# Side-chain substitutions in a minibinder for ScpB

The target is the SMC-Scp complex subunit ScpB from Bacillota.

Target sequence: MKERTKSSQALPATAILEAALFLSHEPLSLETLSRLCGTTPQKIKESLQWLKKELEKEERGLVLLETEQGYQLGTKPETAAFVERLFAEEEYPSAPLSRAALETLAIVALKQPVTRLEIEHIRGVKADGVIDNLIKRRLIRVTGRKETLGRPLLYGTTEEFLQYFGLKEDSELETLKKLWLDDTVFPEVGETK

Starting binder sequence: ESPWEQYKEAVYAQAEKTDNPAARRLLLAILRVYRRRVRRAQGGGESEEDEEEEEEDERRFLR

Predicted complex (target, then binder):
């Protein structure tokens, strides 16, 4: 005989669902939520619809999202202006990649192993904050130190870089790496043709 | 061909091999960085033709 499901009989399913969705860092499937609450998927769907409606009230800051992977809590768009300062790109790397970040990342991908000063030379601007952001996102990493005066850090891309961009291996950029010309090999500014 | 034209064609060819939006954004960034280097090596600043080319690239890569 199966043992009794304890404690969950004293709590409404909506309370359990809200707590589970809050703690989870990924979408939870209907099957998972049904097992957690010890009830049918149909009853869980009804509870989720009720929870969704409750969260839609203006006094609440969260929203229930339904995706192909399951159910997840998110923040309401109207709260974005108030909470954006907590998630400034430099402190919280959940923001989309900026143009500056993509350009810096491109240089690392094509010229690795590369130092910060080499990146700055190619871009013409300082790269400190962008490099820190890319490291926090795990798209680049320190790969060593250059054996020259000062022994500056060397940067390269990561496995996460390949996954983020849907690349199977670094060799998919090999043609672009080979065709990249350094300043010393560019043709001189032509006077005639 | 000029080094810029050769590089541009290589980036375009790579972009045609992928539908991944993030990868296409990376390829556009590569193109922008390289164009800036070529322009700098040739002693030039930004021109009307460069702006039109950038707009065309954006439409091509980001649509």
């Amino acid at each position: 005989m199966k043992e009794r499901t304890k404690s969950s009989q004293a709590l409404p399913a909506t309370a359990i669902l809200e707590a589970a969705l809050f703690l989870s860092h990924e979408p939870l499937s209907l099957e998972t939520l049904s097992r957690l609450c010890g009830t049918t998927p149909q009853k869980i769907k009804e509870s989720l619809q009720w929870l969704k409606k409750e969260l839609e009230k203006e006094e609440r800051g969260l929203v229930l999202l339904e995706t192909e992977q399951g159910y997840q809590l998110g923040t309401k768009p109207e709260t974005a202006a108030f909470v954006e300062r907590l998630f400034a790109e430099e402190e919280y790397p959940s923001a989309p990649l900026s143009r500056a970040a993509l350009e810096t990342l491109a240089i690392v991908a094509l010229k690795q192993p590369v130092t910060r000063l080499e990146i700055e030379h190619i871009r013409g601007v300082k790269a400190d904050g962008v490099i820190d952001n890319l490291i926090k996102r795990r798209l680049i990493r320190v790969t060593g130190r250059k054996e020259t005066l000062g022994r500056p850090l060397l940067y390269g891309t990561t496995e996460e870089f390949l996954q983020y961009f849907g690349l199977k291996e670094d060799s998919e950029l090999e043609t672009l790496k080979k065709l990249w010309l350094d300043d010393t090999v560019f043709p001189e500014v032509g006077e005639t043709k | 061909e000029s080094p810029w034209e050769q590089y541009k064609e290589a980036v375009y060819a790579q972009a045609e091999k992928t539908d991944n939006p993030a990868a296409r954004r990376l390829l556009l960034a590569i193109l922008r960085v390289y164009r800036r280097r070529v322009r700098r090596a040739q002693g030039g600043g930004e021109s009307e033709e460069d702006e039109e080319e950038e707009e065309e690239d954006e439409r091509r890569f980001l649509r």

All structures and changes in binding described here are computed predictions, and none has been checked by measurement.

## Round 1

Gln6→Ile + Leu27→Arg in the binder is predicted to be very harmful. Gln6, in helix 1, packs against target Leu179, whereas Ile makes no lasting contact. In helix 2, Leu27 grazes target Leu176, and Arg instead brushes Leu167, Glu172 and Leu173. A charge among these leucines may be costly. The binder also shifts, and its Arg37 loses a salt bridge to target Asp183. The starting design stays.

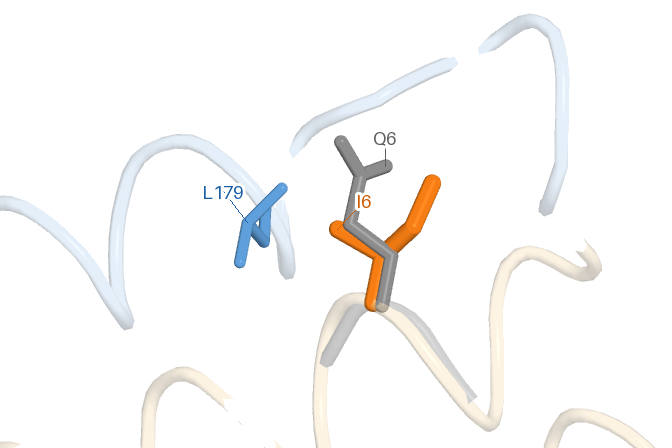
Gln6→Ile near target Leu179, with the old binder laid onto the new pose, the old side chain gray, the new one orange and target residues blue. Here and below, any dashes link polar atoms that lie close in one sampled model; some don't hold up in repeat predictions, and the text doesn't count them.

## Round 2

With Tyr7→Phe + Ile30→Met, predicted binding is stronger. Phe7 gives up the tyrosine's hydrogen bond to the backbone of target Leu176 but still packs against Leu176, Leu179 and Trp180. Met30, in helix 2, meets target Ala106 and Leu110 as Ile did, and its flexible chain may fit this nonpolar patch better. Binder Asn20 also gains hydrogen bonds to the target backbone at Tyr164 and Phe165. Both substitutions are carried forward.

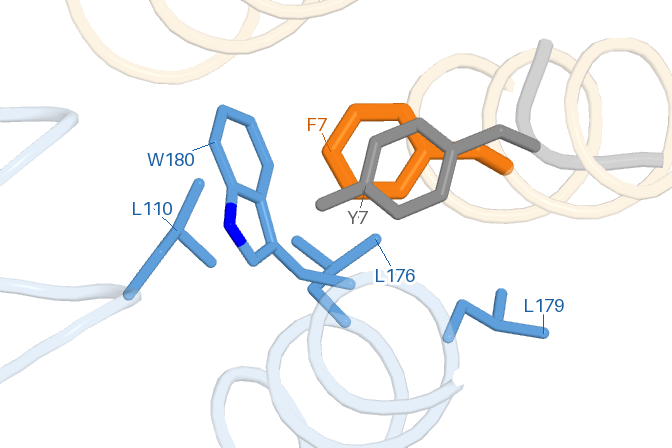
Tyr7→Phe among target Leu110, Leu176, Leu179 and Trp180.

## Round 3

Glu54→Asp + Glu58→Phe, both in binder helix 3, is predicted to be harmless. The shorter Asp54 reduces a salt bridge with target Arg99 to a passing contact, and Phe58 loses the glutamate's light touch on that arginine. The bridge appears to contribute little, but the pair brings no gain and is not kept.

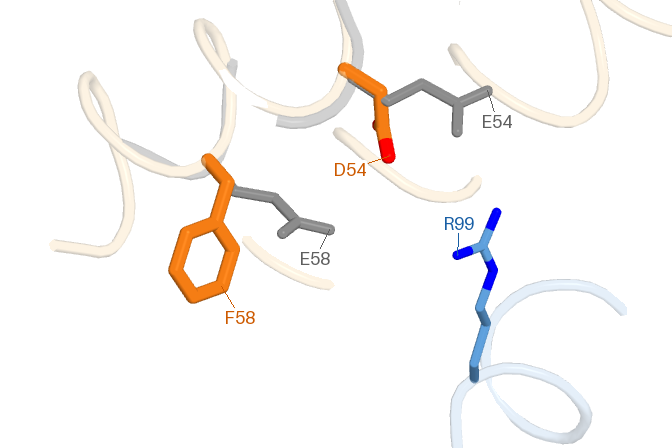
Glu54→Asp + Glu58→Phe beside target Arg99.

## Round 4

Phe7→Tyr + Ser47→Thr scores about level with the best design so far and is set aside. Tyr7 packs against target Leu176 and Leu179, though not Trp180, while loop position 47 makes no stable contact with either side chain. Since restoring the tyrosine seems to cost little, Met30 is the likelier source of the gain in round 2.

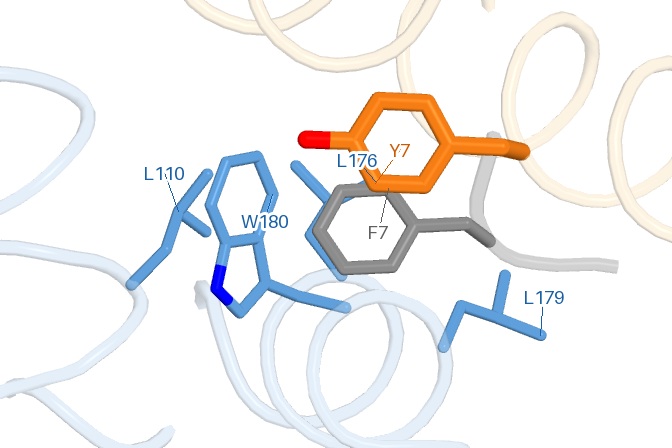
Phe7→Tyr with target Leu110, Leu176, Leu179 and Trp180.

## Round 5

Arg36→Leu + Arg37→Lys, in helix 2, leaves predicted binding essentially unchanged. Leu36 gives up a salt bridge with target Glu103 and only skims Glu103, Ile122 and Arg123. Lys37, long and positive like Arg, keeps the packing on target Trp180 and adds a hydrogen bond to its backbone. Either the bridge matters little or the new bond offsets its loss. Both arginines stay.

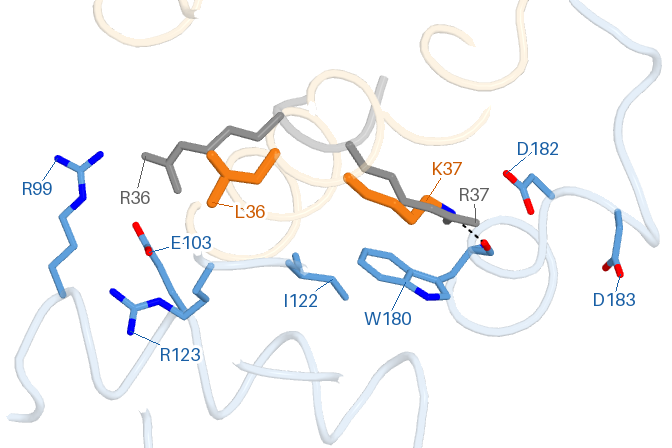
Arg36→Leu + Arg37→Lys near target Glu103, Ile122, Arg123 and Trp180.

## Round 6

Phe7→Val + Leu26→Met makes predicted binding much weaker. Val7 hardly reaches target Leu179, where the ring lay against Leu176, Leu179 and Trp180. In helix 2, Met26 keeps target Phe161 and Phe165 but loses Leu105 and Ala106. Two hydrophobic patches lose packing at once, so either could account for the drop. Neither substitution is kept.

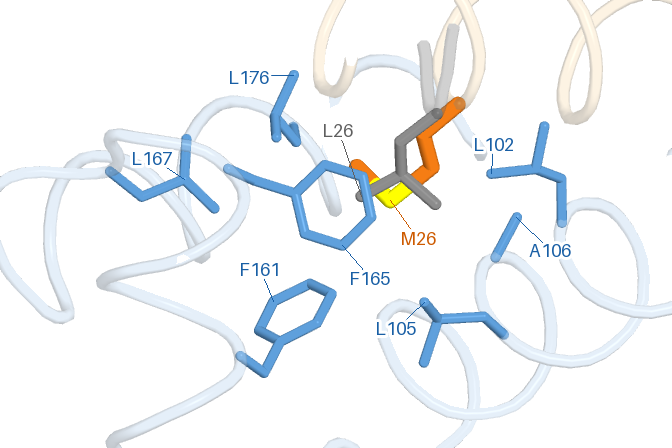
Leu26→Met among target Leu105, Ala106, Phe161 and Phe165.

## Round 7

Phe7→Leu + Tyr34→Ile scores far below the best design so far and is dropped. Leu7 holds target Leu176 and Leu179 but not Trp180, while Ile34, in helix 2, meets target Trp180 and Phe186 just as Tyr did. Tyr7 lost the same contact harmlessly in round 4, so the contacts alone do not explain this result. The broad faces of aromatic rings may cover this surface better than branched chains do.

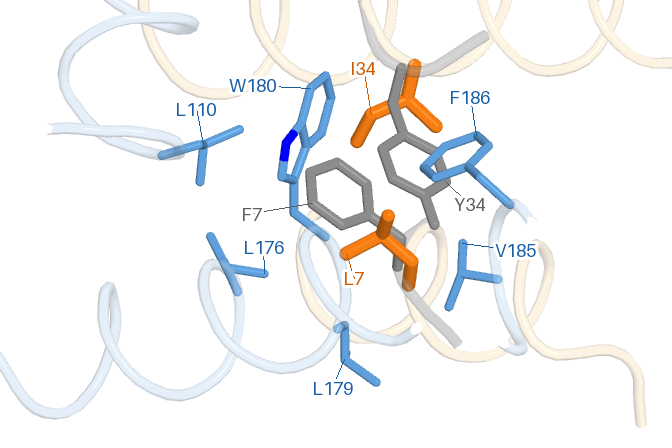
Phe7→Leu + Tyr34→Ile near target Leu176, Leu179, Trp180 and Phe186.

## Round 8

Pro3→Gly + Phe7→Val is predicted to be harmful. Gly3, at the start of helix 1, retains only a trace of the proline's packing on target Val185, and Val7 merely grazes Leu179 and Val185. Binder Tyr34 gains contacts with target Leu110 and Leu176, perhaps partly compensating. Every variant lacking a ring at position 7 has fared worse, though each carries a second change. The pair is discarded.

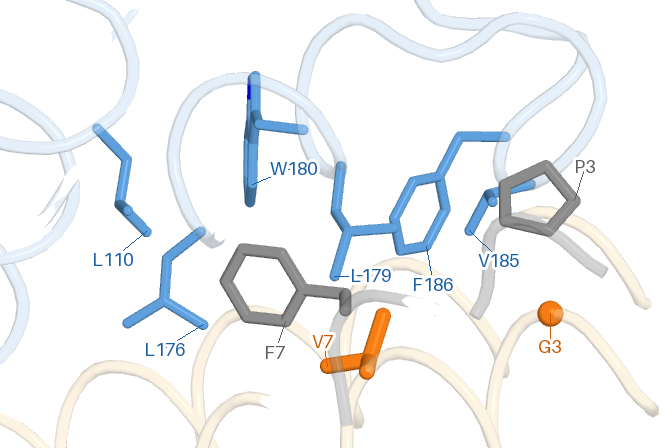
Pro3→Gly + Phe7→Val near target Leu176, Leu179, Trp180 and Val185.

## Round 9

Predicted binding is weaker with Leu26→Tyr + Arg40→Glu. Tyr26 keeps all the leucine's partners and adds target Leu167, although its bulk and hydroxyl may suit the nonpolar site poorly. Arg40, in helix 2, hydrogen-bonds to the target backbone at His121, Ile122 and Arg123. Glu cannot donate such bonds to carbonyl oxygens and loses contact, which is a plausible cause. Leu26 and Arg40 stay.

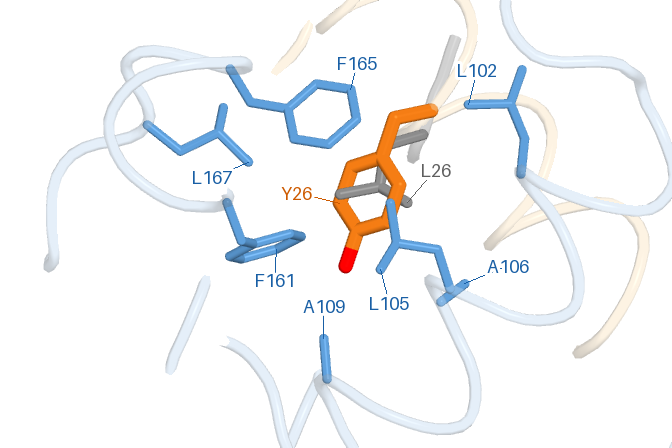
Leu26→Tyr among target Leu105, Ala106, Phe161, Phe165 and Leu167.

## Round 10

Arg37→Met + Ala41→Met scores below the best design so far. Met37 still packs on target Trp180 and adds Ile122 and Val185. Further along helix 2, Ala41 sits against target Phe186, whereas Met41 only brushes Thr184 and Val185. The larger side chain may crowd this target loop, and binder Pro3 also loses its contact there with Val185. Removing the positive charge near target Asp182 and Asp183 could contribute too. The pair is not kept.

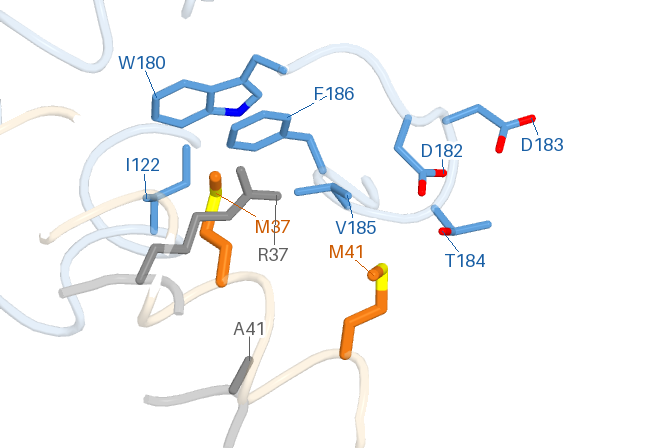
Arg37→Met + Ala41→Met near target Ile122, Trp180, Val185 and Phe186.

## Round 11

Glu54→Leu + Glu58→Asn is predicted to make little difference and is set aside. Both helix 3 positions lose their charge and their contact with target Arg99, including the salt bridge from Glu54. As in round 3, the bridge looks dispensable, perhaps because water competes well for such charges.

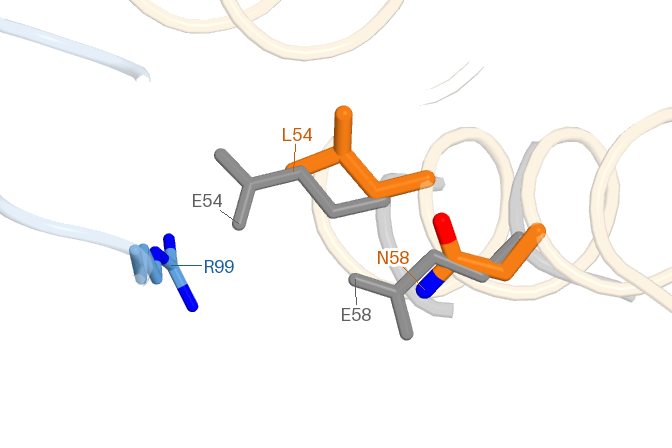
Glu54→Leu + Glu58→Asn beside target Arg99.

## Round 12

Gln6→Arg + Lys17→Arg, both in helix 1, is predicted to be helpful. Gln6 touches target Leu179 only lightly in the best design so far, while Arg6 packs against it, probably through its long hydrocarbon stem. Arg17 loses the lysine's faint contact with target Glu172, but binder Gln14 gains a hydrogen bond to that residue's backbone. Neither substitution can be credited alone, and both are carried forward.

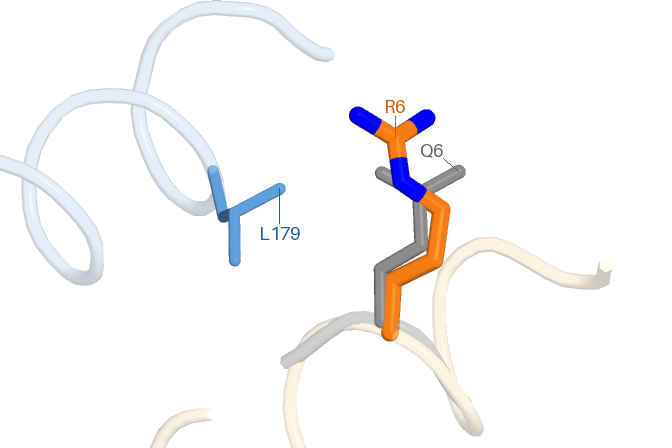
Gln6→Arg beside target Leu179, with the old binder laid onto the new pose.

## Round 13

Ala23→Lys + Arg25→Glu, in helix 2, weakens predicted binding. Ala23 just skims target Phe165, whereas Lys23 packs on Leu167 and forms a salt bridge with Glu172. Glu25 keeps the arginine's packing on target Leu102, but binder Arg6 loses Leu179. The new bridge may be outweighed by that loss or by the charge reversal, since this helix also faces target Glu103. Neither substitution is kept.

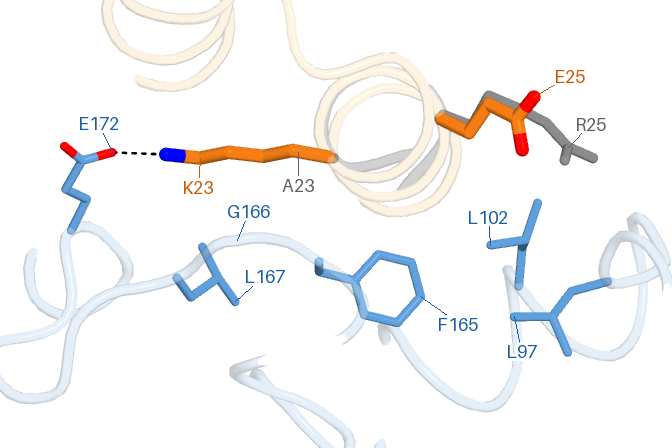
Ala23→Lys + Arg25→Glu near target Leu102, Phe165, Leu167 and Glu172.

## Round 14

Arg25→Glu + Glu48→Pro is predicted to be harmful and is dropped. Glu25 again packs on target Leu102, and position 48 has no stable target contact before or after. Binder Glu54 loses its bridge to target Arg99, but earlier rounds tolerate that. The local contacts offer no clear cause. Two weaker variants sharing Glu25 cast suspicion on its charge, although proline could also disturb helix 3.

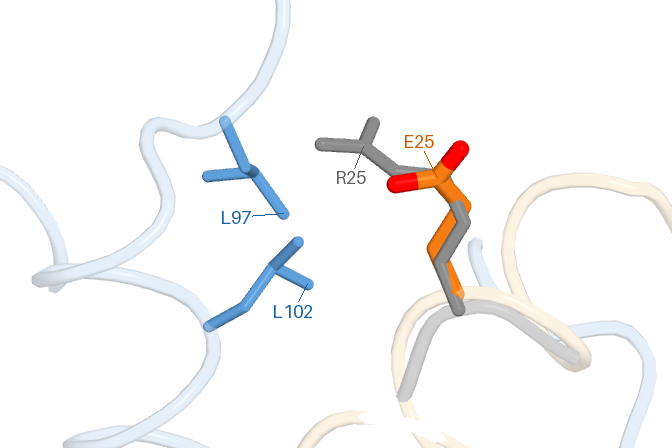
Arg25→Glu beside target Leu97 and Leu102.

## Round 15

With Pro3→Lys + Ala29→Gln, the design scores below the best design so far. Lys3 keeps target Val185 and adds a salt bridge to Asp182. Gln29, in helix 2, adds target Ala106 to the alanine's contacts with Leu102 and Glu103. However, binder Arg32 and Glu54 lose their bridges to target Glu103 and Arg99, respectively. A larger polar side chain may fit poorly where the helices meet closely. The pair is not kept.

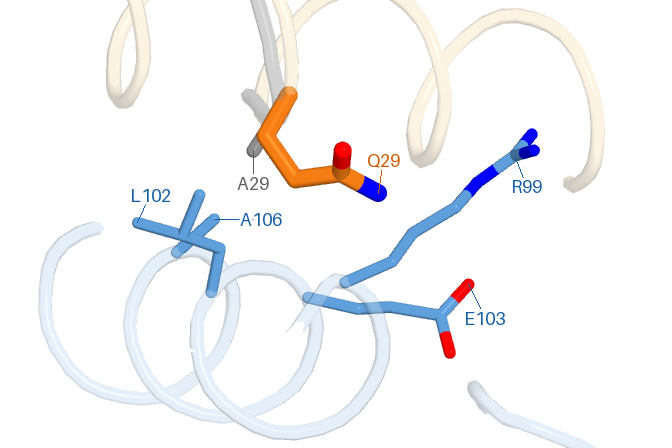
Ala29→Gln among target Arg99, Leu102, Glu103 and Ala106.

## The best design and what the target favors

The best design comes from round 12 and carries Gln6→Arg + Tyr7→Phe + Lys17→Arg + Ile30→Met. Its predicted binding is much stronger than that of the starting design, and its interface is modelled with confidence.

Final binder sequence: ESPWERFKEAVYAQAERTDNPAARRLLLAMLRVYRRRVRRAQGGGESEEDEEEEEEDERRFLR

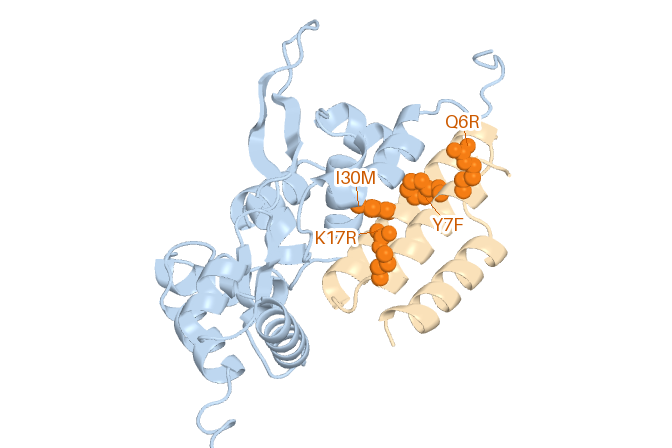
The final complex, with the target pale blue, the binder pale orange and the side chains that differ from the start as orange spheres.

The predictions favor a largely hydrophobic interface carried by binder helices 1 and 2, though paired substitutions leave each position's share uncertain. They favor an aromatic ring at binder position 7 against target Leu176 and Leu179, and Tyr34 against target Trp180 and Phe186. Binder Leu26 suits the patch formed by target Leu105, Ala106, Phe161 and Phe165, and Met30 suits target Ala106, Leu110 and Leu173. Small side chains appear best at binder positions 29 and 41.

Around this core, the predictions favor arginine at binder positions 6, 25 and 40, and tolerate either Arg or Lys at 37. Salt bridges seem secondary, since losing the one from helix 3 to target Arg99 costs little and new ones do not rescue weaker variants. The changes to avoid, on these predictions, are Val or Leu at binder position 7, a positive charge at 27, acids at 25 and 40, and extra bulk at 29 and 41.